Side-chain swaps in a minibinder against a UspA domain-containing protein

The starting design was a 69-residue minibinder that sat with its first strand paired against a strand of the target, a UspA domain-containing protein. All structures and binding effects described here were computed, and none was measured.

Target sequence: MAEEPALEGKIVVGVDGSEQSRQALRWAVRQAELTHAVVEAVMAWEPPFSGWGSAVPVGEEAHLAEVARRVLTENVGKVVGSAPPVDIRLRVGEGTPAWVLLAAAKEQASLLVVGHRGLGGLEGALLGSVGQYCVQHASCPVVVVRSSAD

Starting binder: HEEYEEVTVIVYVKLKKKGQRVRLNLKSPHLDEDGNVKEEDFDVIYDNEEDDDEDVIFIIEFDTYIKVQ

A model of the two together, with the target as the first chain:
């Protein structure tokens, strides 16, 4: 394996299917282009809630992961089309969005990028719950991207 | 059709030590009066003189433009 360690870095970005997460991805892609970094677009998936134990049928987790990968692929395609300007790697992971993002960021990320929750959620909130947890726990800078019109 | 959207970017940097210097290698493209993208680097230095057991979070906020496809 002759991979060069001289890359400028890895930018991890959370994608959850929302326009806000695509806006964050758009910023991350441009930043990666300008700084010669790679992008890792990350989507979390969670098994159905089971407060007393698992009731997930055999194969259900593989299906949920495949759905998440398909949605992630579609969202990346909406942002960069068929010819991305940088290396974009796709990652799906089981768990809460914050946990999955932090795990990806621990793997040599220079930035962790997330979108802002829209105004329809919590009035006056600067960060959604995922962003708050990531800011508290990440070992790299955390970047929140939001529309200036929000 | 080539368009730009204005976004607010908020960068949170966790600092753990007095006098810790953090260099952010960020490019903040702006449109100049001719519509050309200009880029800026950021350096951040935090000089915390207190003997502090808690991490300190430094916040940088700026507006910029990104291209919409």
């Amino acid at each position: 394996m002759a991979e060069e360690p001289a890359l400028e870095g890895k930018i991890v970005v959370g994608v959850d299917g929302s326009e806000q997460s695509r806006q964050a991805l758009r910023w991350a892609v441009r930043q990666a282009e300008l700084t010669h970094a790679v992008v890792e677009a990350v989507m979390a998936w969670e098994p159905p809630f089971s407060g007393w134990g698992s009731a997930v049928p055999v194969g259900e987790e593989a299906h949920l992961a495949e759905v998440a990968r398909r949605v992630l692929t579609e969202n990346v395609g909406k942002v960069v089309g068929s010819a991305p300007p940088v290396d974009i790697r796709l990652r799906v992971g089981e768990g809460t969005p914050a946990w999955v993002l932090l795990a990806a960021a621990k793997e040599q990320a220079s930035l962790l990028v997330v979108g802002h929750r829209g105004l329809g959620g919590l009035e006056g909130a600067l960060l959604g719950s995922v962003g708050q947890y990531c800011v508290q726990h990440a070992s790299c800078p955390v970047v929140v991207v939001r529309s200036s019109a929000d | 059709h080539e368009e730009y959207e204005e976004v607010t970017v908020i960068v949170y940097v966790k600092l753990k030590k007095k006098g810790q210097r953090v260099r952010l290698n960020l490019k903040s493209p702006h449109l100049d009066e001719d519509g050309n993208v200009k880029e800026e680097d950021f350096d951040v230095i935090y000089d915390n003189e207190e003997d502090d057991d808690e991490d300190v979070i430094f916040i940088i906020e700026f507006d910029t433009y990104i291209k919409v496809q």

Binder Glu6, Thr8, Ile10 and Tyr12 made backbone hydrogen bonds with target Ser148, Arg146, Val144 and Val142, respectively. The binder also leaned on a target helix carrying Gln23, Arg26, Trp27, Gln31 and Leu34. Each variant applied swaps to the incumbent, the best binder so far, and was compared with it.

The first variant combined Thr8His, Lys14Arg and Lys27Asn. Thr8 had hydrogen-bonded to target Arg146 and Ser148, and Lys14 to the backbone of target Gln136, while Lys27 met target Gln31 and Leu34. The swaps left the predicted hold about as it was, and the incumbent stayed. His8 and Arg14 lost their predecessors' side-chain hydrogen bonds, while Asn27 gained target Trp27 and Arg30, so losses and gains may have cancelled.

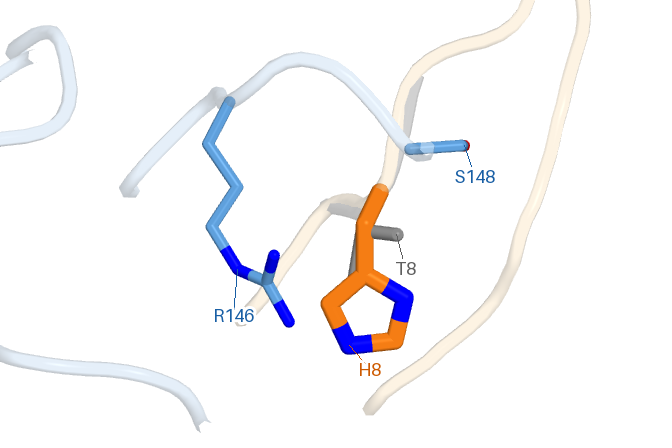
Thr8His beside target Arg146 and Ser148, with the old side chain gray, the new one orange and target residues blue. In every panel, a dashed line is a polar contact in that particular model; some don't hold up in repeat predictions, and the text doesn't count them.

Next came Lys27Val, at the same spot by target Gln31 and Leu34, and Tyr65Leu, where there was no lasting target contact. When these were introduced, the modelled complex was essentially no different, and neither was kept. Val27 added target Arg30 and preserved the backbone bond to Gln31, which did not require a lysine.

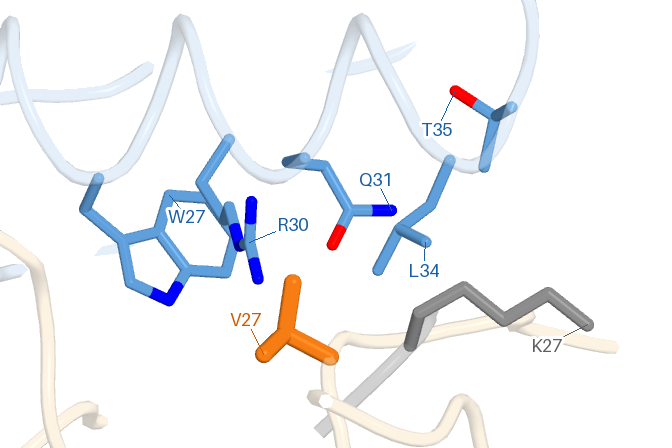
Lys27Val among target Trp27, Arg30, Gln31, Leu34 and Thr35.

Lys14Arg then returned with Asp47Glu. Lys14 had bonded to target Gln136, while Asp47 lay off the interface. With both in place, the binder was predicted to bind better and became the incumbent. Arg14 only rested against Gln136, but binder Lys16 now bonded to that residue's backbone, and binder Glu61 formed a salt bridge with target Arg146. These indirect gains may explain the result, though neither swap was tested alone.

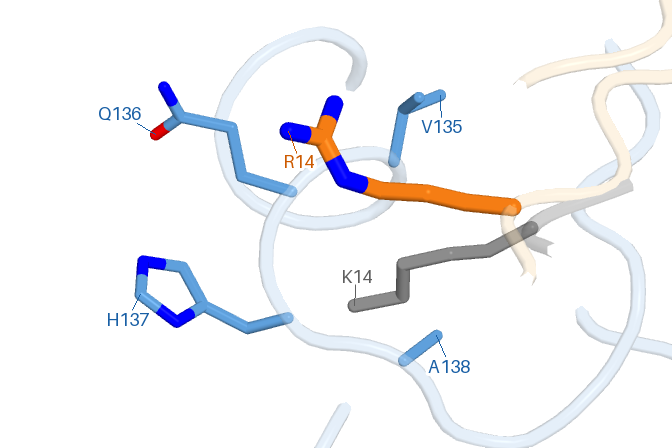
Lys14Arg near target Val135, Gln136, His137 and Ala138.

Glu5Gln, Glu6Ser and Val22Phe followed. Glu5 had bonded to target Gln23 and Arg26, Glu6 had paired with target Ser148, and Val22 had touched target Pro141. Upon these swaps, the complex was predicted to form less readily, so they were dropped. Ser6 added a bond to Ser148, but neutral Gln5 lost the Arg26 salt bridge and Phe22 left Pro141, losses that probably outweighed the gain.

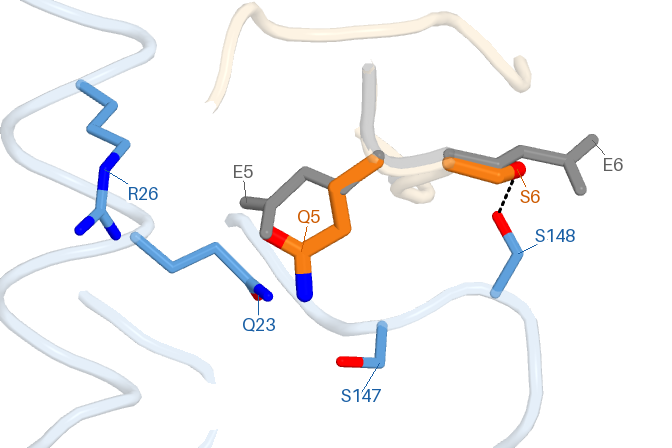
Glu5Gln and Glu6Ser with target Gln23, Arg26, Ser147 and Ser148.

Val11Leu, Leu26Gln and Lys27Arg changed residues that lay against target Val143, Trp27 and Leu34, respectively. Given these swaps, expected binding was greatly diminished, and the incumbent stood. Arg27 kept Leu34 but lost the bond to target Gln31, while Leu11 and Gln26 only grazed the target. Extra bulk and a polar amide may both have disturbed the hydrophobic fit.

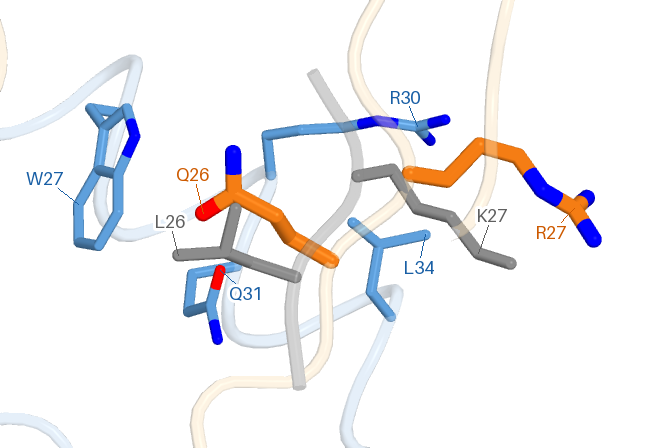
Lys27Arg and Leu26Gln near target Trp27, Arg30, Gln31 and Leu34, with the old binder laid onto the new pose.

Another variant carried Glu5Ile, Val13Met and Arg14Ser. Glu5 had engaged target Gln23 and Arg26, Val13 target Pro141, and Arg14 target Gln136. The swaps made predicted binding little different and were not retained. Ile5 still touched Gln23, Met13 stayed on Pro141, and Ser14 brushed target Val135. The Arg26 salt bridge was apparently dispensable here.

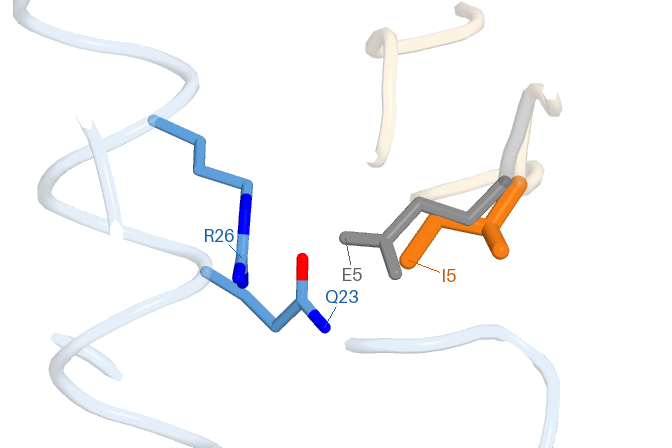
Glu5Ile beside target Gln23 and Arg26.

Asn25Lys, Phe42Leu and Tyr65Leu came next. Asn25 had just reached target Thr35, and neither aromatic residue had a steady partner on the target. The set left the predicted hold tighter and became the incumbent. Lys25 formed a salt bridge with target Glu8, a possible source of the gain, although binder Glu5 lost its own bridge and binder Lys67 approached the like-charged target Arg30.

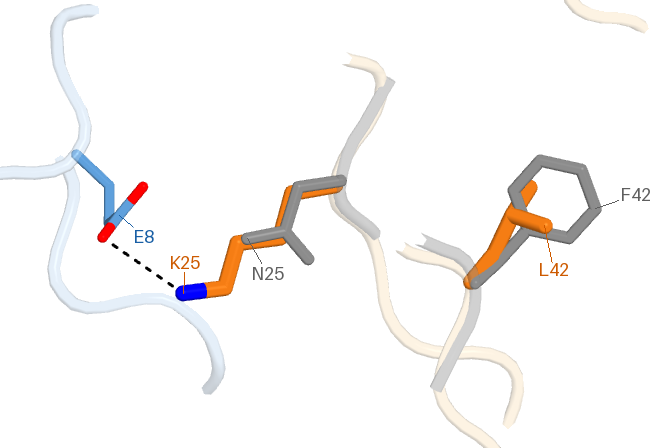
Asn25Lys and Phe42Leu, shown with target Glu8.

Val7Glu, Val11Trp and Asp63Ser were tried together. Val7 had nestled against target Gln23 and Val145, and Val11 against target Val143, while Asp63 skimmed target Ser148. When these were introduced, the predicted complex was far weaker, and they were discarded. No reliable pose emerged, but a charge and a large ring plausibly did not fit where the valines had sat.

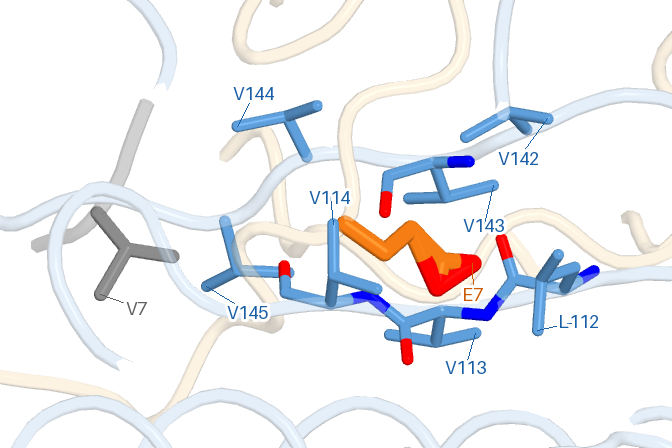
Val7Glu laid onto the earlier design's pose, near target Leu112 to Val114 and Val142 to Val145.

Gln20Glu, Pro29Ala and Asp55Glu all replaced residues without persistent target contacts. With them in place, the binder plausibly bound better, by the prediction, and took over as incumbent. Binder Glu5 regained its bridge to target Arg26, and binder Lys67 no longer crowded target Arg30. The new residues stayed off the interface, so any benefit was presumably indirect.

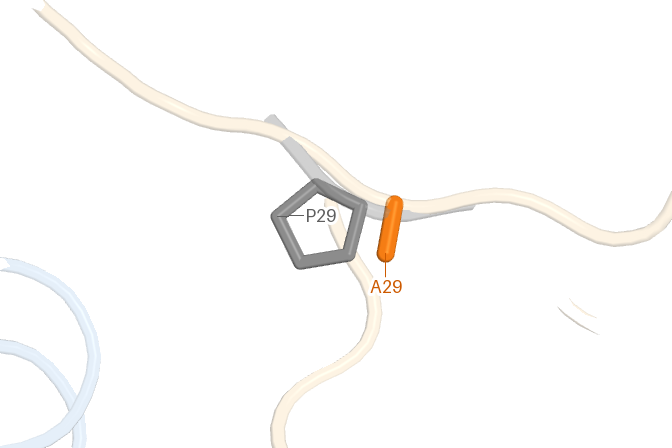
Pro29Ala, with no target residue close enough to draw.

Glu5Tyr, Glu6Ala and Lys27Leu altered the partners of target Gln23 and Arg26, of target Ser148, and of target Gln31 and Leu34, respectively. Upon these swaps, the complex was expected to form far less readily, and the incumbent remained. The binder could not be placed with confidence, so contacts offered no explanation.

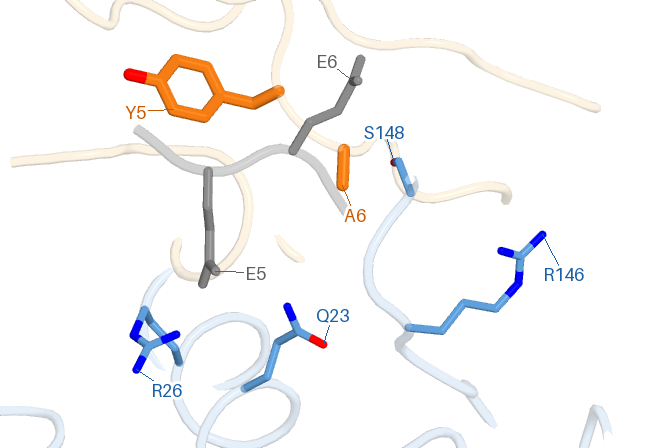
Glu6Ala and Glu5Tyr laid onto the earlier design's pose, by target Gln23, Arg26, Arg146 and Ser148.

Then came Lys25Ala, Glu61Tyr and Ile66Thr. In this incumbent, Lys25 bonded through its backbone to target Gln31, Glu61 bridged to target Arg146, and Ile66 covered target Arg26 and Trp27. Given this set, modelled binding was sharply diminished, and it was dropped. Ala25 kept its bond, but Tyr61 traded the bridge for target Leu126 and Thr66 scarcely reached Trp27. Either loss could have mattered.

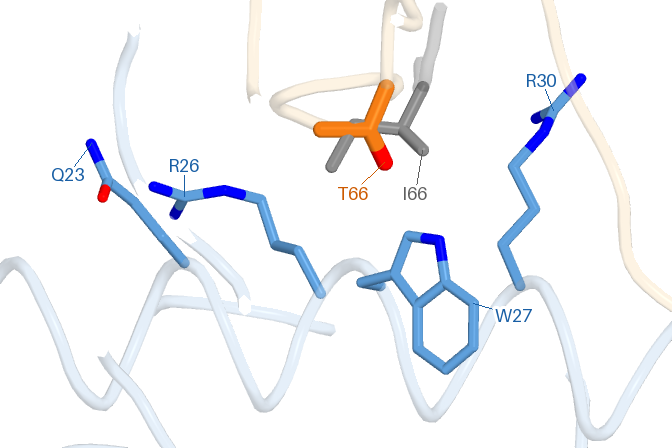
Ile66Thr facing target Gln23, Arg26, Trp27 and Arg30.

Val56Ala was paired with Gln69Asn. Val56 had no regular target contact, and Gln69 lightly touched target Val79 and Val80. The pair made computed binding about the same and was not kept. Neither new residue engaged the target, suggesting that the terminal contact contributed little.

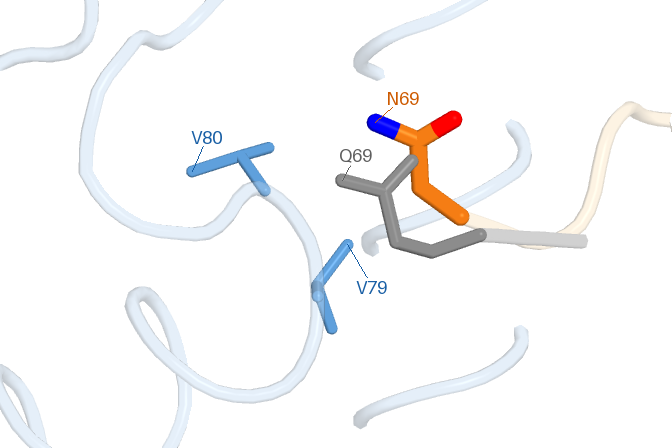
Gln69Asn near target Val79 and Val80.

Lys27Asp, Asp63Asn and Ile66Trp followed. Lys27 had met target Gln31 and Leu34, Asp63 had grazed target Ser148, and Ile66 had covered target Arg26 and Trp27. The swaps left the predicted hold much looser and were rejected. Asp27 lost the Gln31 bond, Trp66 exchanged Trp27 for target Gln23, and binder Val7 lost its packing. The large indole may have pushed the first strand aside.

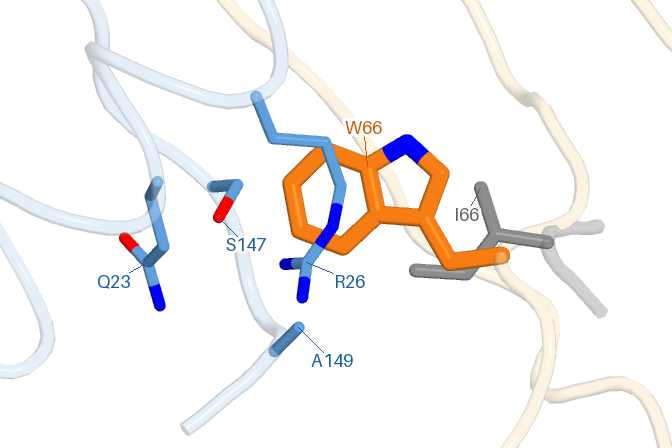
Ile66Trp near target Gln23, Arg26, Ser147 and Ala149, with the old binder laid onto the new pose.

Leu26Met and Ile66Val both changed residues lying against target Trp27. When they were introduced, the modelled complex was about as tight, so the incumbent stayed. Met26 kept Trp27 and added target Leu111, while Val66 kept target Arg26 and Trp27. Valine held packing that the similarly sized threonine had lost, hinting that position 66 preferred a nonpolar side chain.

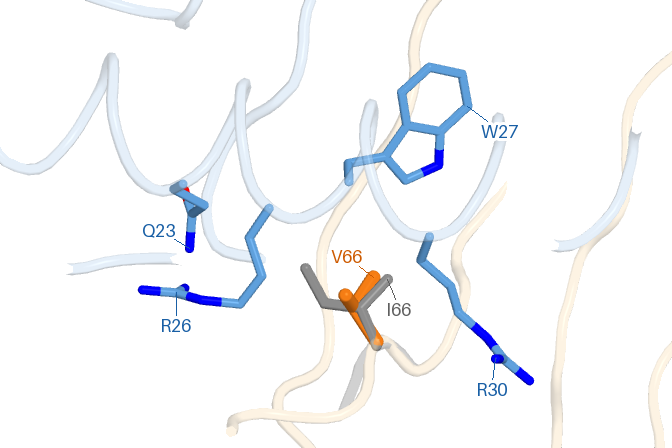
Ile66Val facing target Gln23, Arg26, Trp27 and Arg30.

Another variant combined Asp51Glu, Thr64Ser and Gln69Asn. Asp51 sat in a loop off the interface, Thr64 brushed target Trp27, and Gln69 brushed target Val79 and Val80. With these in place, the binder was predicted to bind much the same, and none was carried forward. No new residue held a target contact, so the light touches were probably expendable.

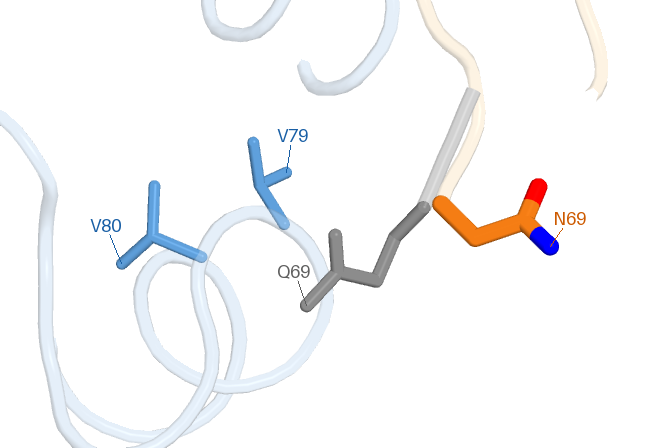
Gln69Asn alongside target Val79 and Val80.

Glu5Asn, Val22Trp and Lys27Phe came next. Glu5 had bonded to target Gln23 and Arg26, Val22 had rested on target Pro141, and Lys27 had met target Gln31 and Leu34. Upon these swaps, the complex was predicted to form far less readily, and they were abandoned. There was no trustworthy pose to inspect, though both variants with an aromatic residue at position 22 fared poorly, which suggested limited room.

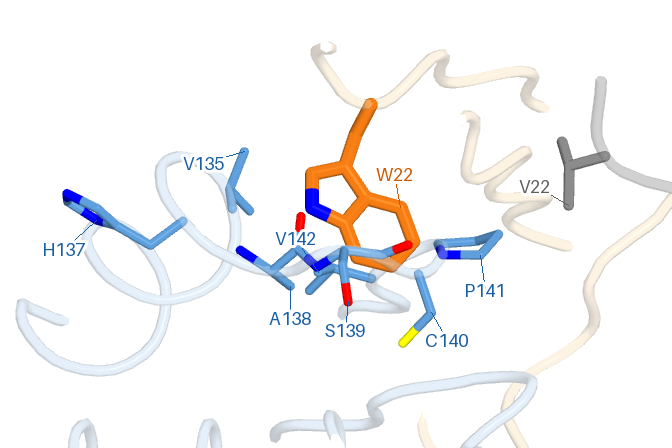
Val22Trp laid onto the earlier design's pose, near target Val135 and His137 to Val142.

Glu5Leu and Val7His changed neighbours of target Gln23, with Glu5 also reaching target Arg26 and Val7 target Val145. Given the pair, expected binding was greatly diminished, and the incumbent stood. The pose was uncertain. Since isoleucine had been tolerated at position 5, the bulkier, more polar His7 was the likelier cause.

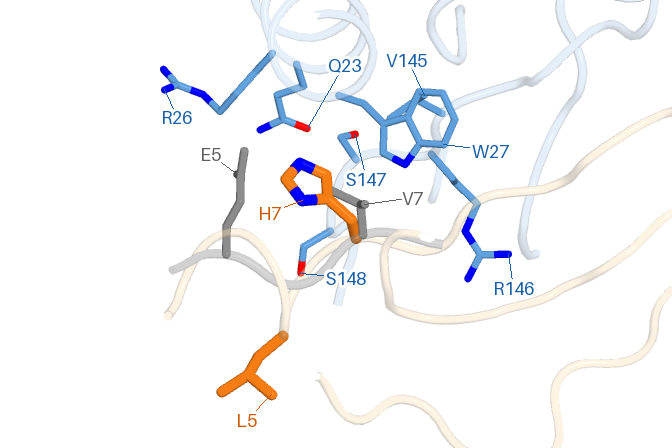
Val7His and Glu5Leu with target Gln23, Arg26, Trp27 and Val145 to Ser148.

Glu6Ser, Tyr12Trp and Leu26Met were also combined. Glu6 had paired with target Ser148, Tyr12 had lain on target Val135 and Val144, and Leu26 on target Trp27. The swaps made predicted binding much weaker and were dropped. Ser6 lost the strand pairing, Trp12 exchanged Val144 for target Leu127, and binder Met26 and Lys27 came off the helix. Met26 had been tolerated before, so the larger ring may have tilted the binder, though Ser6 could have contributed.

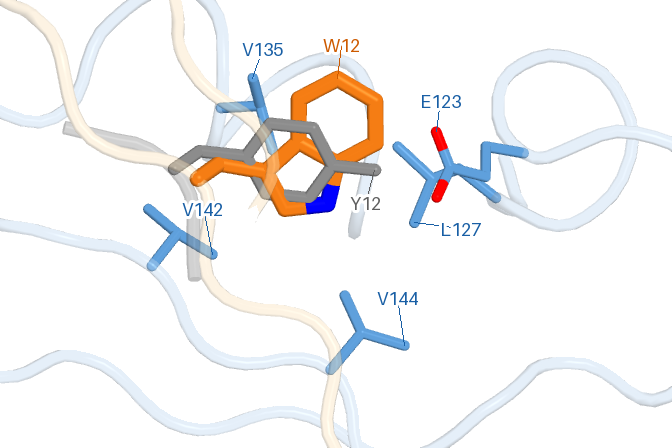
Tyr12Trp among target Glu123, Leu127, Val135, Val142 and Val144.

The best design overall carried Lys14Arg, Gln20Glu, Asn25Lys, Pro29Ala, Phe42Leu, Asp47Glu, Asp55Glu and Tyr65Leu. It was predicted to bind far better than the start, with a confidently modelled interface.

Final binder: HEEYEEVTVIVYVRLKKKGERVRLKLKSAHLDEDGNVKEEDLDVIYENEEDDDEEVIFIIEFDTLIKVQ

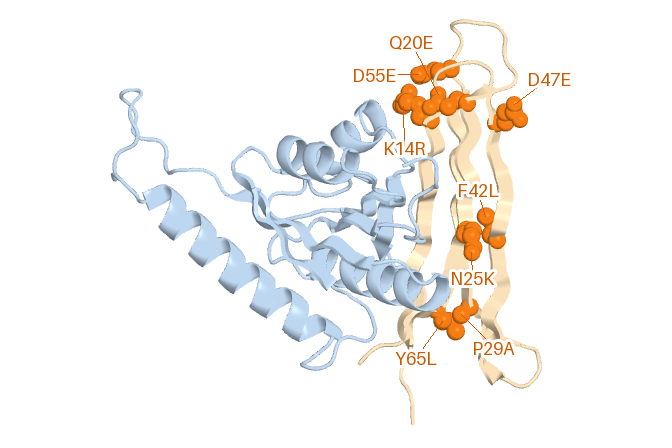
The whole final complex, with the target pale blue, the binder pale orange and side chains that differ from the start as orange spheres.

For this target, the predictions favored a binder strand paired through positions 6, 8, 10 and 12 with target Val142 to Ser148. They favored compact hydrophobic side chains in between, with Val7 on target Val145, Val9 on target Trp27 and Val11 on target Val143, plus Tyr12 over target Val135 and Val144. Aliphatic residues at binder positions 13, 22 and 24 suited target Pro141, while leucine or methionine at 26 and isoleucine or valine at 66 suited target Trp27.

Around that core, the favored design bonded to target Gln31 through the backbone at positions 25 and 27, and set binder Glu5, Glu39 and Glu61 against target Arg26, Arg30 and Arg146. Because swaps always came in groups, rules for single positions remained inferences. With that caution, the predictions argued against polar or charged residues at binder positions 7, 26 and 66, extra bulk at 11, 12, 22 and 66, and giving up the acid at 61.